Scientist: The target is the ribonuclease P protein component from Terriglobales: MSAVPRDQHTFHGYSKEFRLRKHADYDRVYKQGRRQFSQNMTFFVLNRDISGAEPRSVRIGITVGRALGGAVDRNRIKRRMREAVRSGIGLLDPENLPLDIVINPKKPVMKQPFEKLCSEVARGFIQIATQAHAR

The starting design is a 92-residue minibinder: HDENKPRILQAVILKNGKEAAGRLLVKLRGKKYQIYFLIENGIAKAIAYGPEKIPEDVKRKIEKEMKKFLKKWAKEELGIDVEVEFLEEPSQ

Folding the sequences together gives this model.
């Protein structure tokens, strides 16, 4: 084990290729995906059935509901969540896990320290990845 | 290198205080295995996946070496002694 480089722990950001962009893809995840509940957020997860042309990479979207506040507040929440996703996305093996994930922050997210959000996303991603391998 | 000893090819580990989450890509006998782990409350819970069901002798080798790694890493990076539990992959 002494040969393991310590600087190999995070290589990927939350770049455009890992973002779920199309409204129809969000709708599909909500409709067909499974729910994974957490203290400050809910994950909706859909295994893509890739029979050919679809990318094998993960795609992640964030939806902040209107109940969480006005546009300024919702944009701030969305930015915080994007940074939390960026910190943890490498845990998903993101080039080799064909999942669509939508993250819905819950109202208490507004009061949480950033490190707690990152830890919760990381824990959620580990749980998601282990379930995906079981398929 | 000893092809009968698991080797870590990639490690992605996020730590926060005394907690951590990680993914290790491990090579053993020409095959690659993903190990996912969470460290919380002094316990490292880990699970290993391969391209197929992991033979028991391979599983034992991976678990032995990853347990050593996690205990050492947690001591060096988190300043704690952890107990390591390997979980069976969910199949149902």
């Amino acid at each position: 084990m002494s040969a393991v480089p310590r600087d190999q722990h995070t290589f990927h950001g939350y770049s455009k290729e890992f973002r779920l962009r199309k409204h129809a893809d969000y709708d599909r995840v909500y409709k067909q995906g499974r729910r994974q509940f957490s203290q400050n957020m809910t994950f909706f997860v859909l295994n893509r059935d890739i029979s050919g042309a679809e990318p094998r990479s993960v795609r992640i979207g964030i939806t902040v509901g209107r109940a969480l506040g006005g546009a300024v507040d919702r944009n701030r929440i969305k930015r915080r969540m994007r940074e939390a996703v960026r910190s943890g996305i490498g845990l998903l093996d993101p080039e080799n896990l064909p999942l669509d994930i939508v993250i819905n922050p819950k109202k208490p997210v507004m009061k949480q320290p950033f490190e707690k959000l990152c830890s919760e996303v990381a824990r959620g991603f580990i749980q998601i990845a282990t379930q995906a391998h079981a398929r | 290198h000893d092809e009968n000893k698991p080797r870590i090819l990639q490690a992605v580990i996020l730590k926060n205080g005394k907690e951590a989450a990680g993914r290790l890509l491990v090579k053993l006998r020409g095959k690659k295995y993903q190990i996912y782990f969470l460290i919380e409350n002094g316990i490292a819970k880990a699970i290993a996946y391969g391209p197929e069901k992991i033979p028991e002798d391979v599983k034992r080798k991976i678990e032995k070496e990853m347990k050593k790694f996690l205990k050492k890493w947690a001591k060096e990076e988190l300043g704690i002694d952890v107990e390591v539990e390997f979980l069976e992959e969910p199949s149902q």

How does it sit on the target?

Colleague: All the structures and binding outcomes here are computed, not measured. The binder lays a four-stranded sheet across the target's helices. Its Val12 and Leu14 meet target Leu91, Ala21 faces target Ala122, and Tyr36, Leu38, Ile47 and Tyr49 cover the target helix from Arg123 to His133. Among the polar contacts, binder Glu40 forms a salt bridge with target Arg123.

Scientist: What does Tyr49Phe do in the first trial?

Colleague: It is predicted to strengthen binding. On strand 4, tyrosine lies against target Thr130 and His133 and hydrogen-bonds to the Thr130 backbone. Phenylalanine gives up that bond, keeps both neighbours and adds target Ala134, suggesting that this patch suits a plain nonpolar ring. The mutation is carried forward.

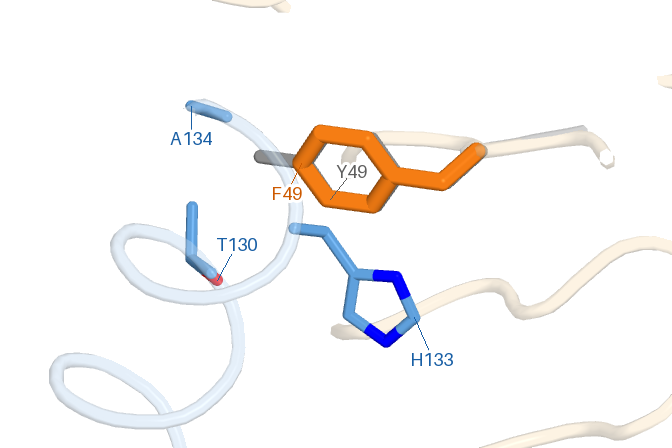
Tyr49Phe is shown with the old side chain in gray, the new one in orange, and target Thr130, His133 and Ala134 in blue. In every panel, a dashed line is a polar contact in that particular model; a bond that most other predictions lack is treated as absent in the text.

Scientist: How about Leu14Phe, on strand 1?

Colleague: Predicted binding is about level with the best design so far. Leucine touches target Ser87 and Leu91, whereas phenylalanine reaches target Cys118, Ser119 and Ala122. One patch seems to substitute for the other, and leucine stays.

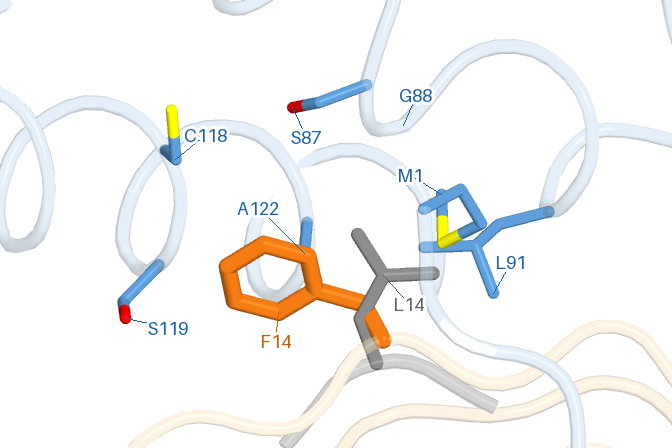
Leu14Phe is shown with target residues including Ser87, Leu91, Cys118, Ser119 and Ala122.

Scientist: And Lys45Glu, on strand 4?

Colleague: That is expected to hurt badly, so it is dropped. Neither side chain has a lasting contact with the target. Reversing the charge might disturb the binder's own electrostatics, but the contacts don't explain the loss.

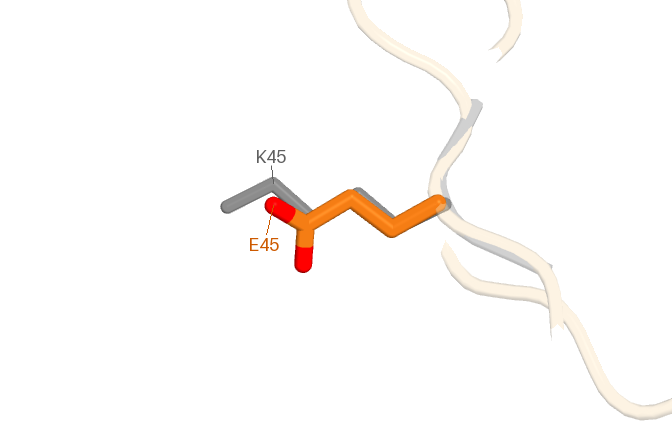
Lys45Glu is shown with no target residue near enough to draw.

Scientist: What happens with Glu19His, on strand 2?

Colleague: Binding is expected to stay much the same. Glutamate's salt bridge to target Arg123 goes, as does binder Phe69's contact with target Val4. Perhaps in compensation, binder Glu40 settles against that arginine and binder Asn16 hydrogen-bonds to the backbone of target Glu115. Glu19 is retained.

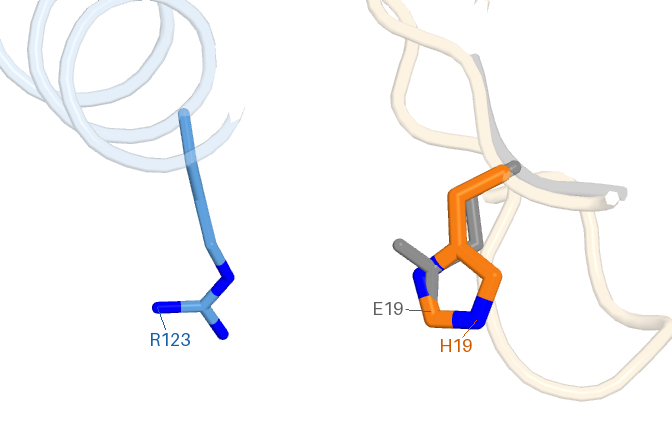
Glu19His appears beside target Arg123.

Scientist: Does Pro6Ile change anything?

Colleague: Little, by the prediction. This loop proline has no stable target contact, and isoleucine reaches target Met1. Touching a probably mobile chain end may be worth little, and proline stays.

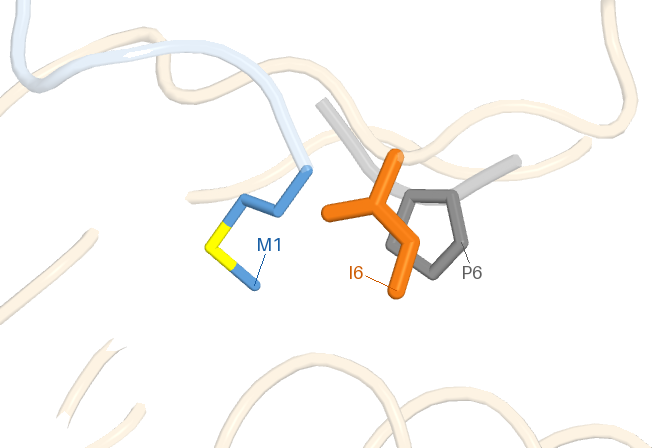
Pro6Ile appears with target Met1.

Scientist: What about Glu40Lys, on strand 3?

Colleague: It is predicted to weaken binding sharply. The salt bridge with target Arg123 disappears, and lysine finds no steady partner on the target. A positive charge here probably turns attraction into repulsion, so the mutation is discarded.

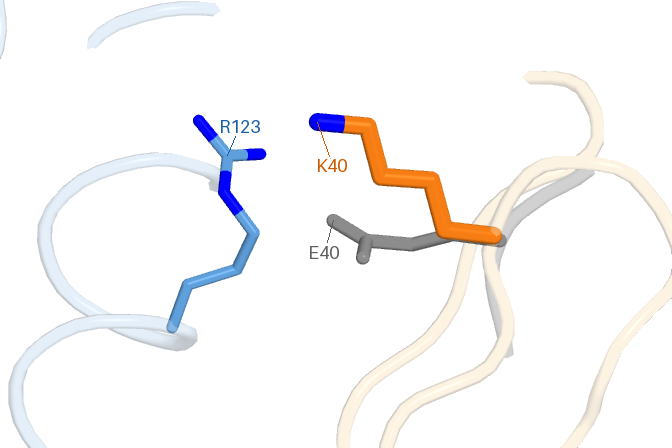
Glu40Lys is drawn with target Arg123.

Scientist: How does Lys5Tyr fare?

Colleague: No real change in binding is predicted. Neither residue holds on to the target from this loop, so the ring apparently has nothing to contribute. Lysine remains.

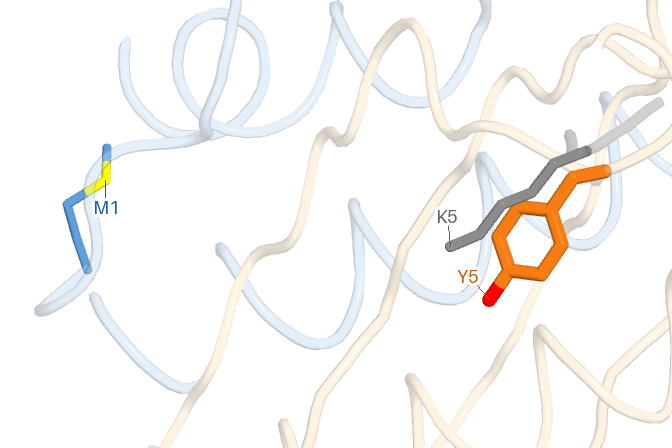
Lys5Tyr is drawn with target Met1.

Scientist: And Phe37Tyr, on strand 3?

Colleague: It is expected neither to help nor to hurt. Both rings only graze target Ile126, and the added hydroxyl gains no bond to the target. Phenylalanine stays.

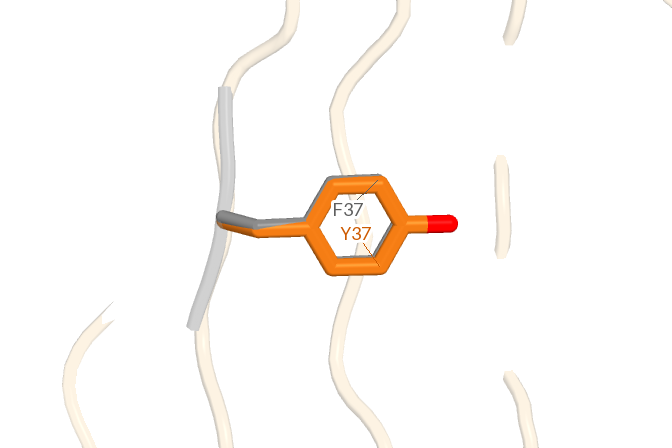
Phe37Tyr appears without target residues, as none is close enough to draw.

Scientist: What comes of Ala21Ile, on strand 2?

Colleague: Weaker binding is predicted. Alanine rests against target Ala122, and isoleucine extends to target Arg123 and Ile126 too. However, binder Asn16 loses its hydrogen bond to target Ser119, while binder Leu38 and Ile47 lose touch with target Ile126 and Thr130, respectively. The branched bulk may prop the sheet away from the helix, so alanine is kept.

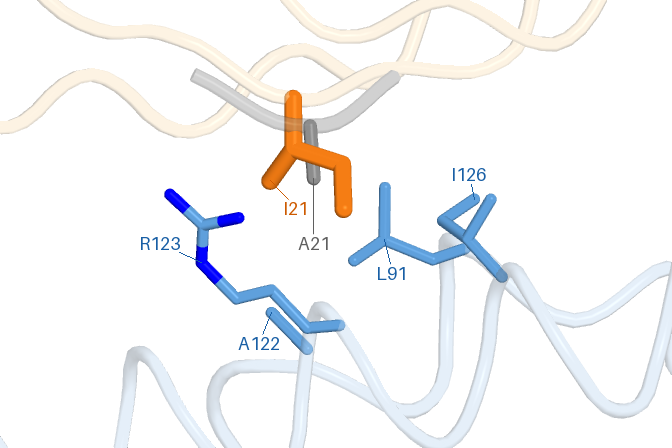
Ala21Ile is shown among target Leu91, Ala122, Arg123 and Ile126.

Scientist: What about Phe69His, in the binder's helix?

Colleague: Predicted binding hardly moves. Phenylalanine leans on target Val4 and histidine lets go, which suggests that this contact is dispensable. The mutation isn't adopted.

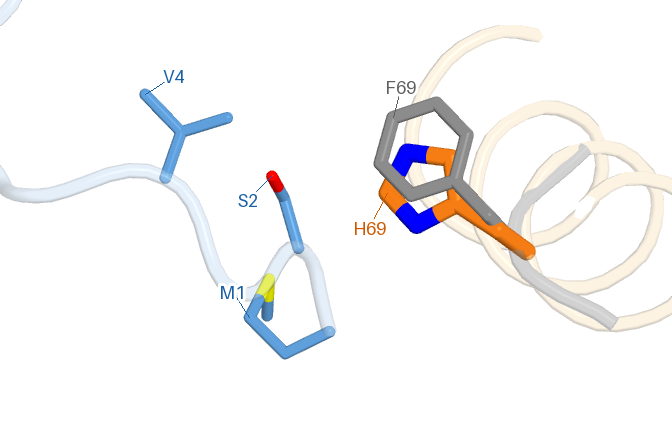
Phe69His is shown with target Met1, Ser2 and Val4.

Scientist: How does the Tyr36Gln trial turn out?

Colleague: It is expected to hurt a great deal. From strand 3, tyrosine spans target Ile126, Ala129 and His133 and hydrogen-bonds to that histidine. Glutamine keeps only Ile126 of these and hydrogen-bonds to target Thr130 instead. Binder Gln34 gains contact with target Asp93, but binder Leu14 loses target Ser87 and binder Phe49 loses target Thr130. New polar bonds apparently cannot replace the broad ring, and tyrosine stays.

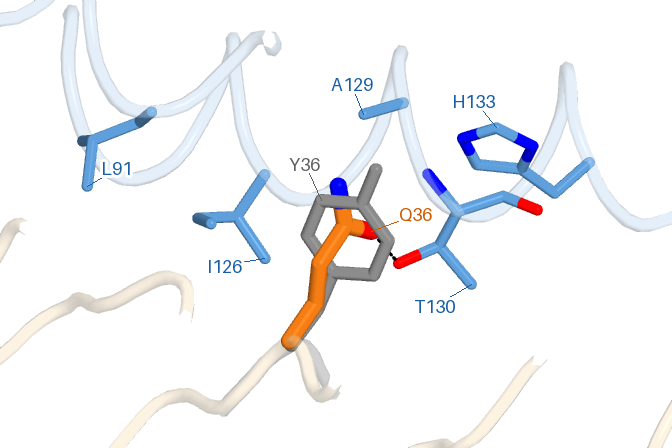
Tyr36Gln is drawn with target Leu91, Ile126, Ala129, Thr130 and His133.

Scientist: And Val12Leu, on strand 1?

Colleague: This is predicted to weaken binding greatly. Valine fits against target Gly90 and Leu91, while leucine keeps only Gly90. Binder Leu14 also loses target Ser87, though binder Asn16 gains contact with target Ser119. Leucine's differently branched shape may fit poorly here, and valine is retained.

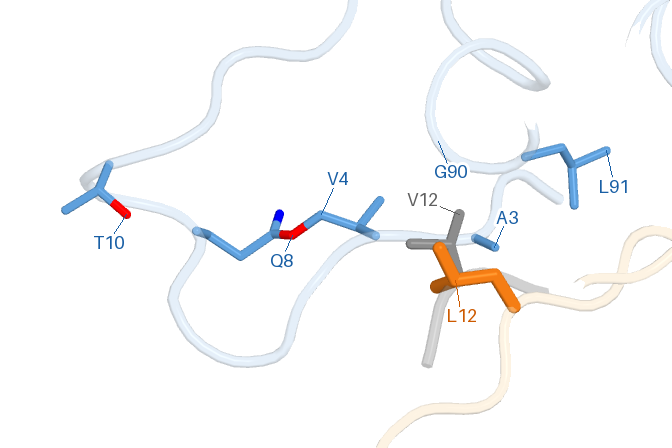
Val12Leu appears with target residues including Val4, Gly90 and Leu91.

Scientist: What does Glu40Asp do?

Colleague: It leaves expected binding about where it was. Aspartate preserves the salt bridge and nestles against target Arg123, although binder Asn16 loses its hydrogen bond to target Ser119. Taken with the lysine trial, this suggests that charge matters more than length here. Glutamate stays.

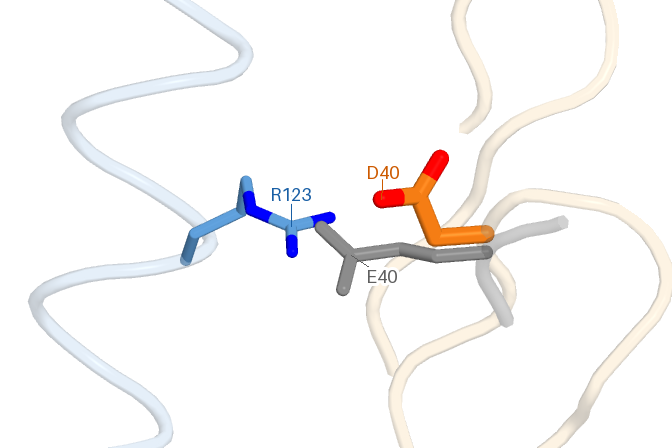
Glu40Asp appears beside target Arg123.

Scientist: What about Met66Tyr, in the binder's helix?

Colleague: The prediction is essentially unchanged. Neither residue engages the target consistently, and binder Leu14 slips off target Ser87 at no evident cost. Methionine remains.

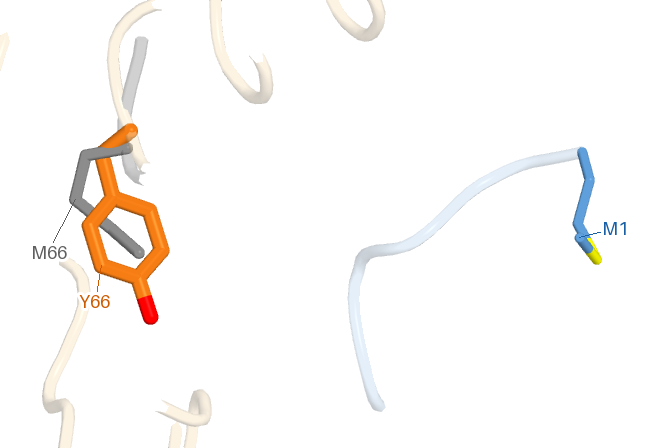
Met66Tyr is drawn with target Met1.

Scientist: And Ser91Phe, in the binder's tail?

Colleague: That is expected to help. Serine has no settled target contact, but phenylalanine lies across target Ile126, Gln127 and Thr130, and its backbone hydrogen-bonds to target Thr130 and Gln131. Binder Pro90 now touches those two residues as well, and the backbone of binder Gln92 bonds to target Gln127. The ring seems to anchor the tail along the helix. It joins Tyr49Phe in the best design so far.

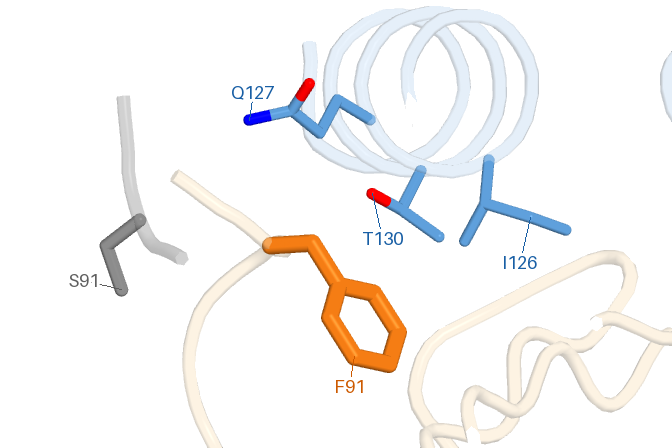
Ser91Phe is shown with target Ile126, Gln127 and Thr130, the old binder overlaid on the new pose.

Scientist: How does Gln10Trp compare with that design?

Colleague: They are about equal in predicted binding. On strand 1, glutamine just brushes target Asp7, and tryptophan makes fuller contact. A charged loop residue probably offers a large ring little reward, and glutamine stays.

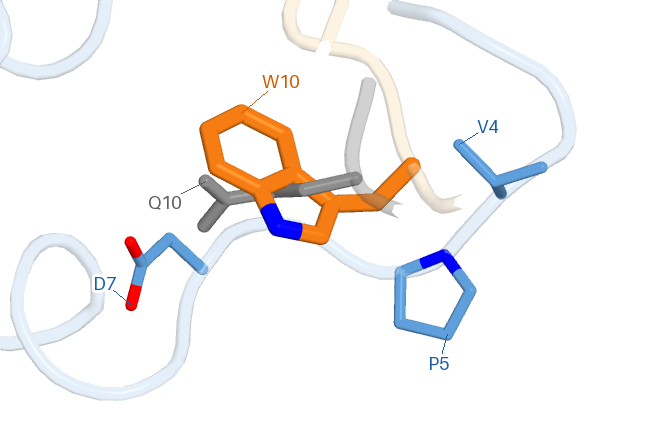
Gln10Trp appears with target Val4, Pro5 and Asp7.

Scientist: What happens with Val12Glu?

Colleague: No appreciable effect on binding is expected, and valine is kept. Glutamate holds target Gly90 but loses target Leu91, as does binder Leu14. Since Val12Leu also gives up Leu91, that loss alone cannot explain its penalty. Flexible glutamate may be easier to accommodate, but this trial also includes Ser91Phe, so the comparison is imperfect.

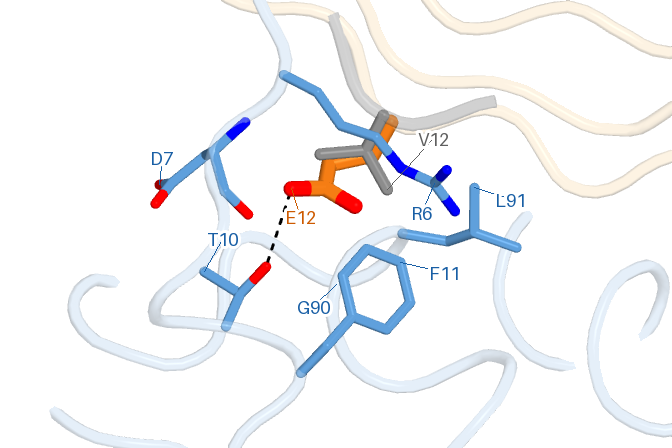
Val12Glu is shown with target residues including Arg6, Gly90 and Leu91.

Scientist: And Ile8Trp, on strand 1?

Colleague: Modelled binding is much the same. Isoleucine touches target Val4 in the starting design but has no persistent contact in the best design so far. Tryptophan spreads over target Ser2, Ala3, Val4 and Pro5, again suggesting that this end of the target offers little. Isoleucine stays.

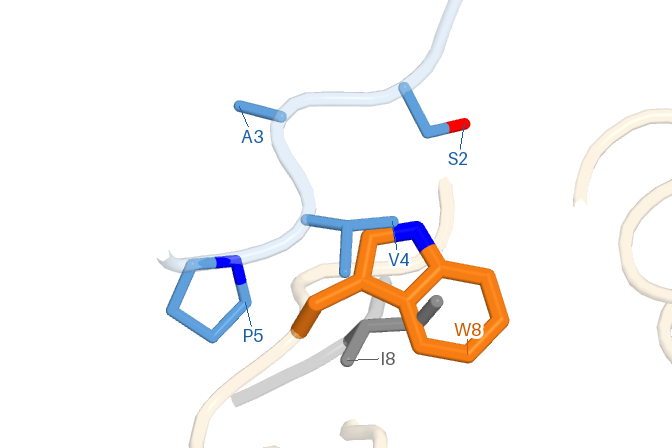
Ile8Trp is drawn with target Ser2, Ala3, Val4 and Pro5.

Scientist: Which design is best overall?

Colleague: Tyr49Phe+Ser91Phe, which has a confidently modelled interface and is predicted to bind far more strongly than the start: HDENKPRILQAVILKNGKEAAGRLLVKLRGKKYQIYFLIENGIAKAIAFGPEKIPEDVKRKIEKEMKKFLKKWAKEELGIDVEVEFLEEPFQ

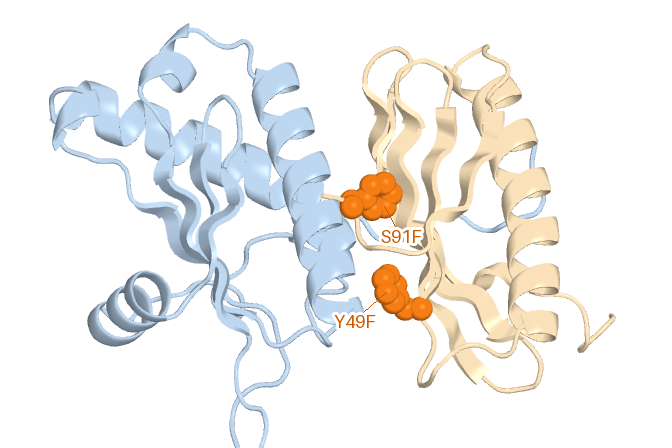
The whole final complex shows the target in pale blue, the binder in pale orange, and the side chains from Tyr49Phe+Ser91Phe as orange spheres.

Scientist: So what does this target want from a binder?

Colleague: The predictions favor aromatic rings along the target helix from Ile126 to Ala134, with tyrosine at binder position 36 and phenylalanine at 49 and 91. They also favor an acidic residue at binder position 40 opposite target Arg123, a small one at 21 against target Ala122, and valine at 12 beside target Gly90 and Leu91, though glutamate is tolerated there. Around these, binder Leu14, Leu38 and Ile47 supply nonpolar contact, while Asn16, Arg23 and Gln34 hydrogen-bond to target Ser119, Gly90 and Asp93, respectively. Of those supporting residues, only Leu14 is varied in the trials.

On the binder, the predictions argue against lysine at 40, glutamate at 45, isoleucine's bulk at 21, leucine at 12, and trading the ring at 36 for glutamine. Extra contact with the target's N-terminal residues brings no expected gain.